# Shaping a nanobody against a Flavobacteriaceae thioredoxin

How can one binder surface suit both oily rings and charged groups? The site on this target, a thiol-disulfide isomerase/thioredoxin from Flavobacteriaceae, mixes loop-borne tryptophans with acidic and basic side chains. Covering nonpolar surface is generally rewarding, but polar groups stripped of water need new partners. All structures and binding effects here come from computation rather than measurement.

Target sequence: MMRYSFLIGIVFLMISCKKRVETQFSELALKETLVSIKGDTLQFNQVLKKYQGKKTLIDVWATWCGDCIKGMPKIVDLQKKYPNVNYLFISIDESLEDLQKGVKKYEVKGEHYLLPSKWEGDFSKFLDLSWIPRYLAIDEQGKILVFNEVDANAKEIQNALK

Starting nanobody: QVKLEESGGGLVQAGGSLRLSCAASGRTSDISAMGWFRQTPGKERELVAAIYGSGGYTHYADSVKGRFTISRDNAKSTVYLQMNSLKPEDTAVYYCAAREPGRPGDYWGPGTQVTVSS

Co-folded model of the target and the binder:
């Protein structure tokens, strides 16, 4: 009879990383509710319309996320290198107050929004959000150029923001 | 570098419990998040549970909320997944993962099989 350990070993060797890739946001993701740093409620599509004509880097993060904070120097480097790109930070923090405090504390430059649905809304389901930080890059018309990255220095991010 | 080693997988009847362990070794001081993912053949690997920082924030997939608990022993660089009320649908290879800030990609363990019989 075949042993579980042997089957586990075989399955491990046959596993490939299968990455889902999207080039357009779904209607449900576009209708997702965001809250601006000032407390105004709007939909994700309205936020994207504000920045049409510019490439956008989206950083899904939280102020409690150590990996996100340690990644901020790479974002600062991108902001120096590509100053005409919009840097859109979408936070899954528990409250707007936590986000406001963290943005001030960490001096994070860019456009900041709270995602009140956090992990469970249509935006996060569309992304298949599992870890943060999560990066996306979109072109001047809202087309997704990079759907799933975890490193702001990734070659795909650099190429998309040129 | 960091190595991850899972243990605690096996065969269990539906309704039973298992506890998975993942020991991290090597340069572990830079690891800030650890978690568990699972995969069945032909499907994408899915998040099961994650723990950030020293244990202050946890996150669970909807399918396991209330049944699974992730915990962390930072002194041992070990993360645990307590799996209660197991269902046949929980059958999968379970992978431990760890994230190092600023590193491309995550660290992954070799995986451990969990089989839940009806």
């Amino acid at each position: 009879m075949m042993r579980y350990s042997f089957l586990i070993g075989i399955v491990f060797l046959m596993i490939s990383c299968k990455k889902r890739v999207e080039t357009q946001f779904s209607e449900l993701a576009l209708k997702e509710t965001l809250v601006s740093i000032k407390g105004d409620t709007l939909q994700f599509n309205q936020v994207l319309k504000k920045y049409q004509g510019k490439k956008t880097l989206i950083d899904v993060w939280a102020t409690w996320c150590g990996d996100c904070i340690k990644g901020m120097p790479k974002i600062v480097d991108l902001q120096k290198k590509y100053p005409n790109v919009n840097y859109l930070f979408i936070s899954i923090d528990e409250s707007l107050e936590d986000l406001q405090k963290g943005v001030k504390k960490y001096e994070v430059k860019g456009e900041h929004y709270l995602l009140p649905s956090k992990w469970e809304g249509d935006f996060s389901k569309f992304l298949d959000l599992s870890w943060i930080p999560r990066y996306l890059a979109i072109d001047e018309q809202g087309k997704i150029l990079v759907f799933n990255e975890v490193d702001a220095n990734a070659k795909e991010i650099q190429n998309a923001l040129k | 570098q960091v190595k991850l080693e899972e243990s605690g997988g096996g065969l269990v009847q539906a309704g039973g419990s298992l506890r998975l362990s993942c020991a991290a070794s090597g340069r572990t001081s830079d690891i800030s998040a650890m978690g568990w993912f699972r995969q069945t053949p032909g499907k994408e690997r899915e998040l099961v549970a994650a723990i950030y920082g020293s244990g202050g924030y946890t996150h669970y997939a909807d399918s396991v909320k209330g049944r699974f608990t992730i915990s962390r022993d930072n002194a041992k660089s070990t993360v645990y997944l307590q799996m209660n009320s197991l269902k046949p649908e929980d059958t999968a290879v379970y992978y431990c993962a760890a994230r190092e800030p600023g590193r491309p990609g995550d660290y992954w363990g070799p995986g451990t099989q969990v089989t839940v019989s009806s």

Numbering is sequential along each chain and follows no antibody scheme. Every substitution is in the binder, and each mutant is compared with the running best, initially the starting nanobody.

## S32T

Does S32T in CDR1 leave predicted binding better or worse than the running best?

Prediction: Neither; it looks about equal. The binder's Ser32 hydrogen-bonds to Asp67 on a target helix. Threonine keeps the hydroxyl and that bond, and also rests against the target's Lys70, with no clear benefit. Ser32 stays.

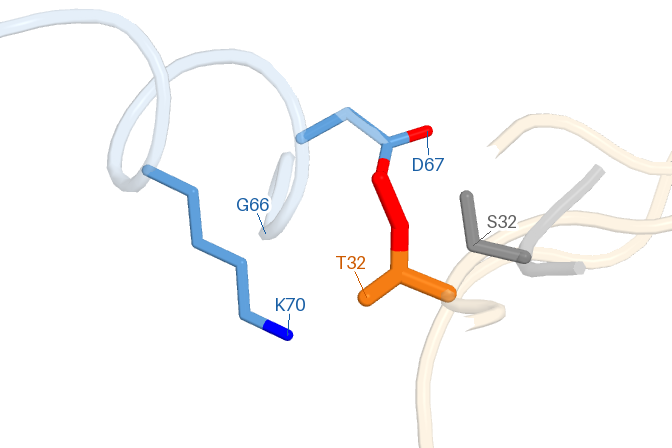
S32T near target Asp67 and Lys70, with the old side chain gray, the new one orange and target residues blue. The close-ups each come from a single predicted structure, whose polar contacts are dashed; some don't hold up in repeat predictions, and the text doesn't count them.

## Y52K

Is Y52K in CDR2 expected to be favourable or unfavourable for binding?

Prediction: Strongly unfavourable. The binder's Tyr52 lies against the target's Trp64, Trp131 and Ile132 and hydrogen-bonds to the Ile132 backbone. The lysine mutant cannot be placed reliably on the target. A flexible, charged chain probably makes a poor replacement for a ring in these nonpolar surroundings.

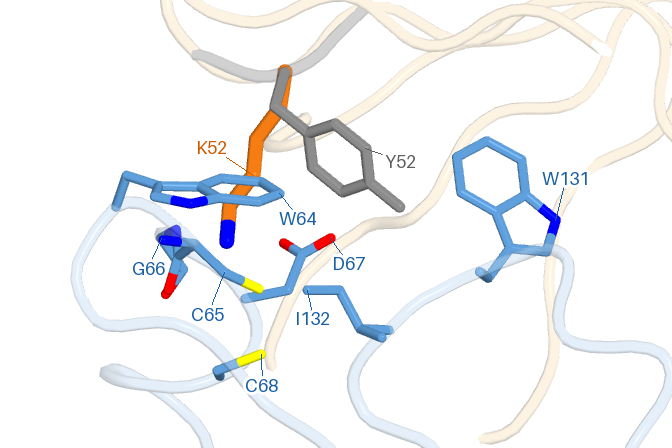
Y52K laid onto the earlier design's pose, near target Trp64, Trp131 and Ile132.

## P104Y

How does P104Y in CDR3 alter modelled recognition of the target?

Prediction: Recognition is essentially unchanged. Proline only grazes the target's Asp151, whereas tyrosine settles against it. An extra contact evidently need not be a useful one, and Pro104 stays.

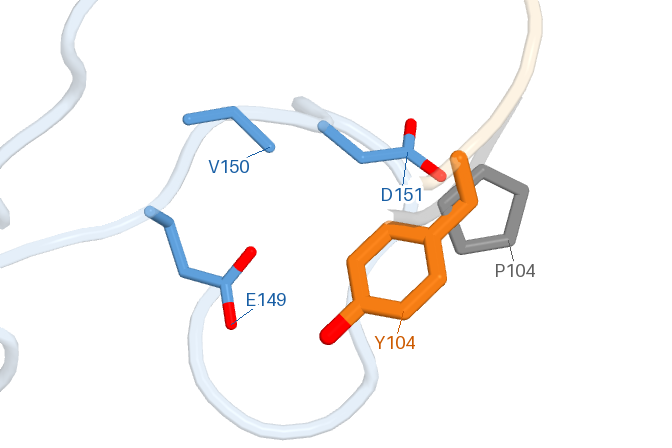
P104Y beside target Val150 and Asp151.

## Y52L

Suppose Y52L is swapped into CDR2. Would that be an upgrade for predicted binding?

Prediction: No, a large downgrade. No convincing binding arrangement emerges. Leucine is nonpolar, but has neither tyrosine's flat ring for the target's tryptophans nor its hydroxyl for the Ile132 backbone. Together with the lysine result, this suggests that shape, hydrogen bonding or both matter here.

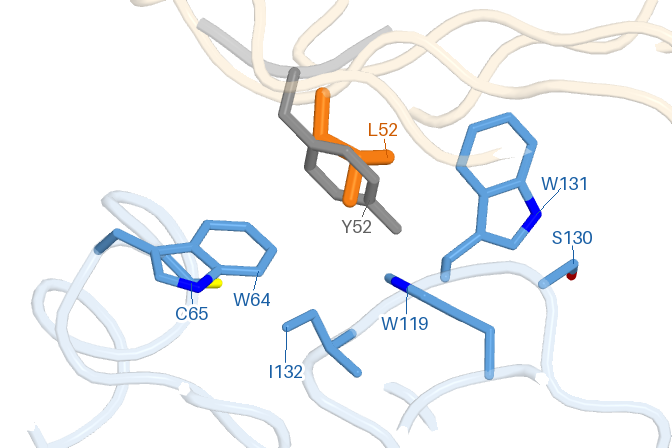
Y52L near target Trp64, Trp131 and Ile132.

## S32R

Does S32R in CDR1 leave the predicted affinity intact?

Prediction: No, affinity drops sharply. Arginine could in principle turn serine's hydrogen bond to the target's Asp67 into a salt bridge, yet the mutant finds no dependable pose. Since threonine is tolerated, arginine may be too long, or its charge too close to the target's Lys70.

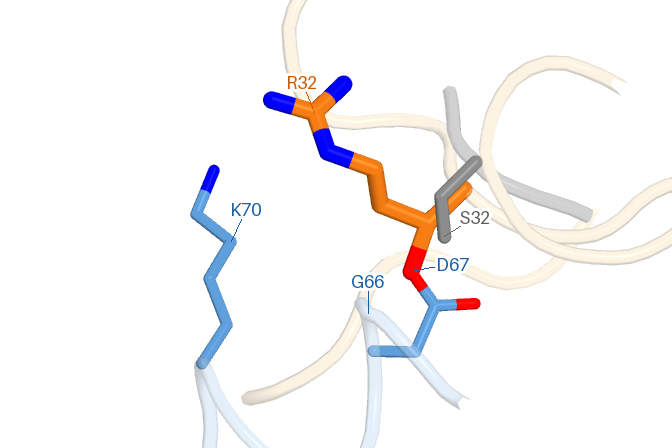
S32R near target Asp67 and Lys70.

## G105Y

Does G105Y in CDR3 make modelled binding better or worse?

Prediction: Much worse. The binder's Gly105 just brushes the target's Val150, and with tyrosine there the complex becomes uncertain. The ring may lack room, or the loop may need a backbone shape that glycine adopts more easily.

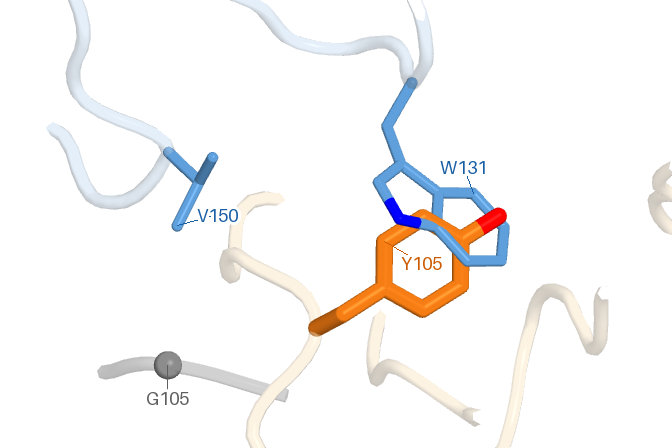
G105Y laid onto the earlier design's pose, near target Trp131 and Val150.

## I31T

Is I31T in CDR1 computed to be favourable or unfavourable for binding?

Prediction: Strongly favourable. Isoleucine makes no lasting contact, while threonine hydrogen-bonds to the target's Lys70, a natural partner for a hydroxyl. Other binder residues engage too: Ser29 bonds to Lys70, the Ala33 backbone bonds to Asp67, and Ala97 meets Trp131. The gain may therefore reflect better seating of the binder as a whole. This mutant becomes the running best.

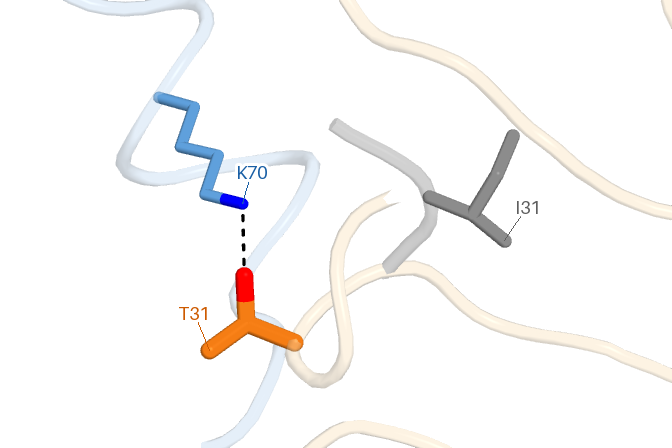
I31T near target Lys70, with the old binder laid onto the new pose.

## P104Y alongside Thr31

With Thr31 in place, how does P104Y alter predicted recognition?

Prediction: Recognition is about the same. Proline again only skims the target's Asp151, and this time tyrosine has no persistent contact. Position 104 appears peripheral in both backgrounds, and proline is kept.

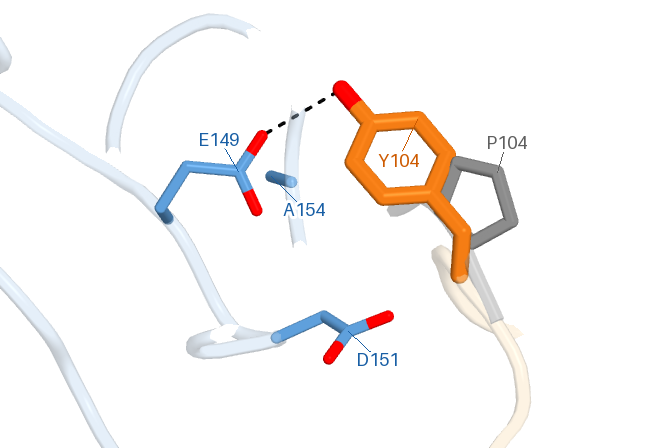
P104Y near target Glu149, Asp151 and Ala154.

## G35D

Would swapping in G35D, at the end of CDR1, be an upgrade for expected binding?

Prediction: No, a major downgrade. The binder's Gly35 lies at the fringe of contact with the target's Trp131, and the aspartate mutant has no trustworthy pose. Aspartate plausibly crowds the ring while burying a charge without a partner.

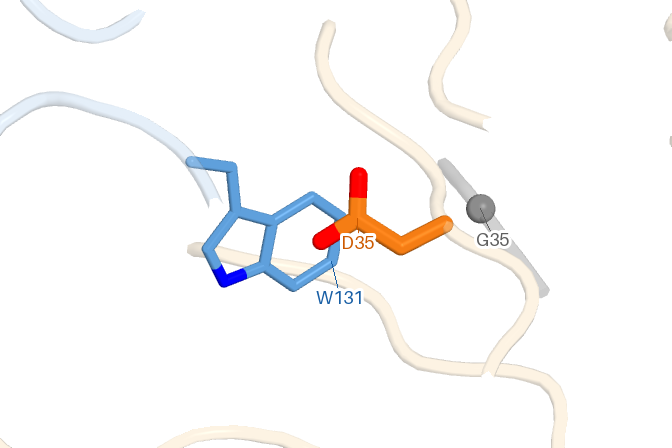
G35D laid onto the earlier design's pose, beside target Trp131.

## D106F

Does D106F in CDR3 leave the computed affinity intact?

Prediction: No, affinity actually increases. Aspartate touches and hydrogen-bonds to the target's Trp131. Phenylalanine gives up that bond but lies against both Trp131 and Val150, which likely suits this nonpolar patch better.

The binder's Leu47 and Ala50 also close in on Trp131, His59 reaches the target's Ser130, and Glu44 no longer sits near the like-charged target Asp128. The binder's Ala97 leaves Trp131, and Thr31 loses its bond to Lys70. The running best now carries I31T and D106F.

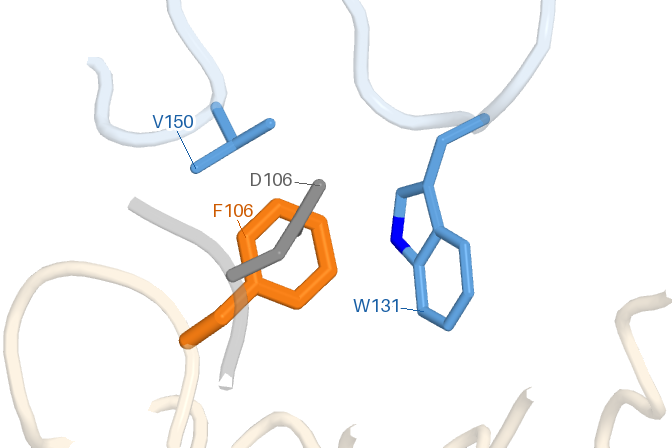
D106F beside target Trp131 and Val150.

## R99L

Does R99L in CDR3 leave predicted binding better or worse than the running best?

Prediction: Far worse. The binder's Arg99 now lies along the target's Trp131 and Val150, hydrogen-bonds to the Val150 backbone and forms a salt bridge with Asp151. Leucine holds no steady contact, the binder shifts, and its Gly105 backbone loses a hydrogen bond to Asp151. Arginine's combination of reach and charge seems to anchor the loop.

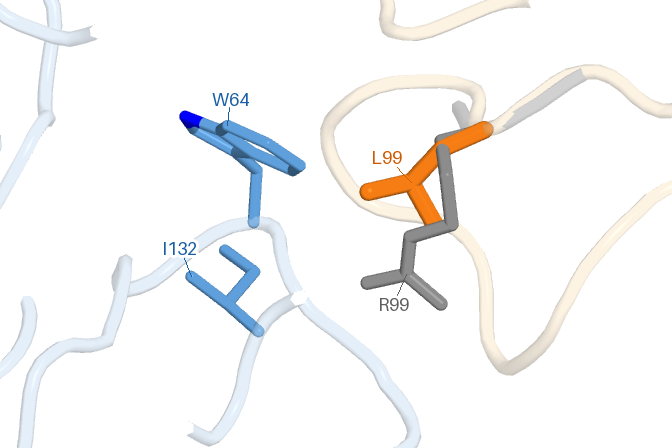
R99L near target Trp64 and Ile132, with the old binder laid onto the new pose.

## A33F

Is A33F in CDR1 expected to be favourable or unfavourable for binding?

Prediction: Very unfavourable. The binder's Ala33 touches the target's Trp131 while its backbone bonds to Asp67. With phenylalanine, the placement of the binder is unresolved. The likely reason is that a methyl group fits this space and a ring does not.

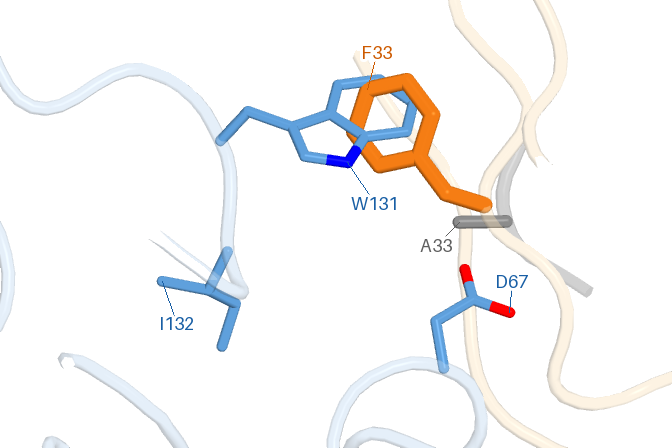
A33F laid onto the earlier design's pose, near target Asp67, Trp131 and Ile132.

## F106Y

How does F106Y in CDR3 alter computed recognition of the target?

Prediction: Recognition worsens greatly. Tyrosine keeps phenylalanine's contact with the target's Trp131 but loses Val150. The binder's Ala50, His59 and Glu44 also part from Trp131, Ser130 and Lys19, respectively, although Thr31 regains its bond to Lys70. The added hydroxyl may be hard to accommodate in this nonpolar patch.

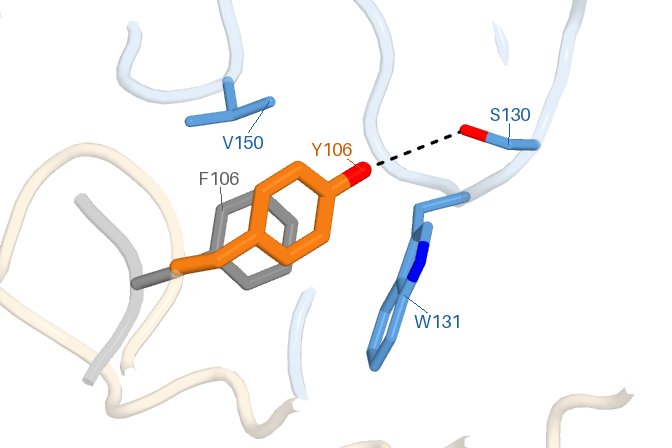
F106Y near target Ser130, Trp131 and Val150.

## G35S

Suppose G35S is swapped into CDR1. Would that be an upgrade for modelled binding?

Prediction: No, a steep downgrade. Serine touches the target's Trp131 more fully than glycine does, but the binder's Phe37, Leu47 and Ala50 all lose that ring. New contacts from binder Ser32 to target Lys70, and binder Tyr52 to target Trp119, do not compensate. Even a small side chain appears to hold Trp131 away from its other partners.

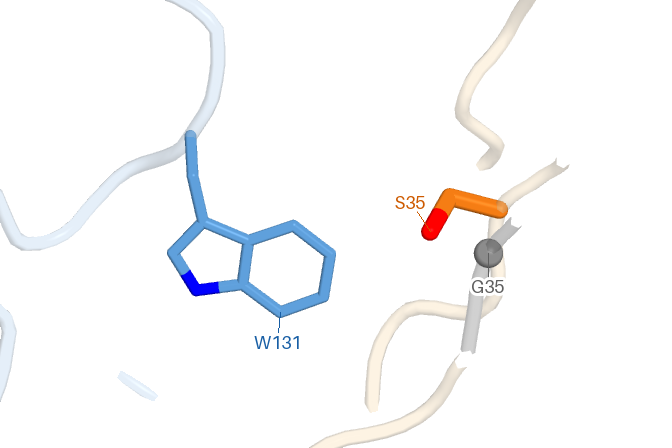
G35S beside target Trp131.

## F106L

Does F106L in CDR3 leave the predicted affinity intact?

Prediction: No, affinity drops. Leucine touches the target's Trp131 but, unlike phenylalanine, misses Val150. The binder's Leu47 leaves Trp131, His59 leaves Ser130, and Arg99 loses its salt bridge to Asp151 while gaining contact with Asp67. Thr31 bonds to Lys70 again. Leucine is suitably nonpolar but probably too small to span the patch.

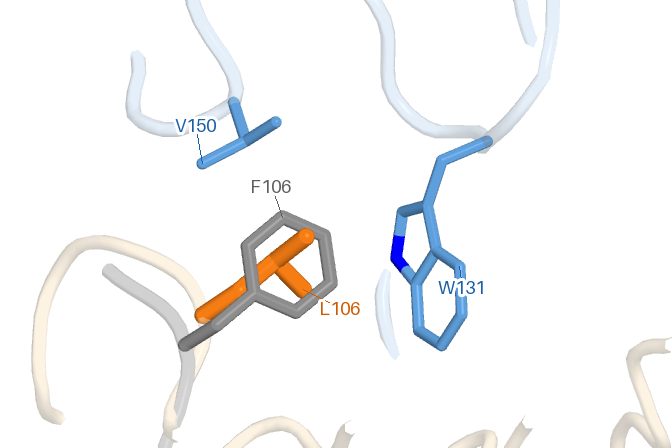
F106L near target Trp131 and Val150.

## G35H

Does G35H in CDR1 make expected binding better or worse?

Prediction: Much worse. Where glycine lightly touches the target's Trp131, histidine adds a whole ring, and no credible complex results. Aspartate, serine and histidine all fare badly, which points to a lack of space, although all are also polar.

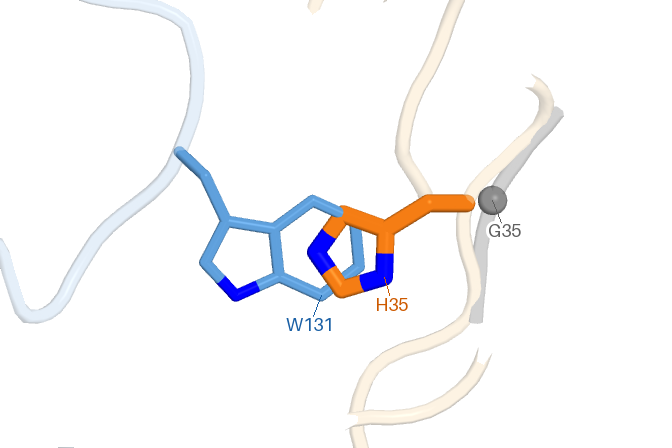
G35H laid onto the earlier design's pose, beside target Trp131.

## The resulting design

The best design overall carries I31T and D106F. It is predicted to bind far better than the starting nanobody, with moderate confidence in the modelled interface.

Final sequence: QVKLEESGGGLVQAGGSLRLSCAASGRTSDTSAMGWFRQTPGKERELVAAIYGSGGYTHYADSVKGRFTISRDNAKSTVYLQMNSLKPEDTAVYYCAAREPGRPGFYWGPGTQVTVSS

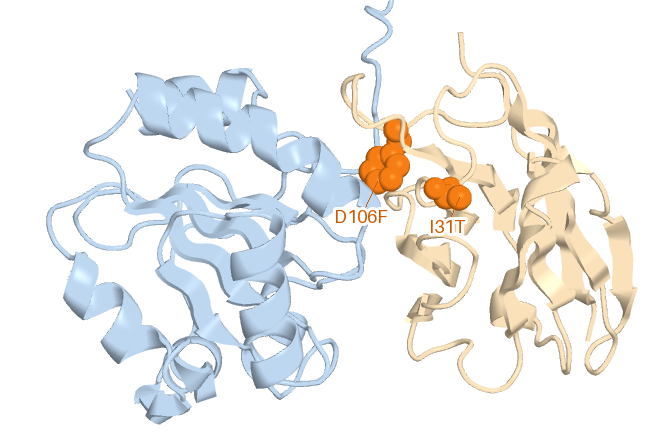
The final complex, with the target pale blue, the binder pale orange and the side chains changed by I31T and D106F as orange spheres.

## What this target wants from a binder

The predictions favour a close, largely nonpolar fit around the target's Trp131, lined by the binder's Ala33, Phe37, Leu47, Ala50, Arg99 and Phe106. At binder position 106, phenylalanine reaches Val150 as well and outperforms aspartate, leucine and tyrosine. Alanine at 33 and glycine at 35 and 105 are preferred, and the larger replacements tried are best avoided.

They also favour keeping the binder's Tyr52 against the target's Trp64 and Ile132, and its Arg99 paired with Asp151. Leucine replaces neither. The binder's Tyr57, His59 and Lys65 contact the target's Trp64, Trp119 and Glu120, respectively, but their importance is untested.

Facing the target's Asp67 and Lys70, small hydroxyl side chains are favoured: threonine at 31, and serine or threonine rather than arginine at 32. Thr31's own bond to Lys70 is absent from the final model and returns in weaker-scoring mutants, so no single hydrogen bond is a safe guide. Tyrosine at 104 offers no predicted gain. Above all, the predictions favour side chains that fit without pushing their neighbours off Trp131.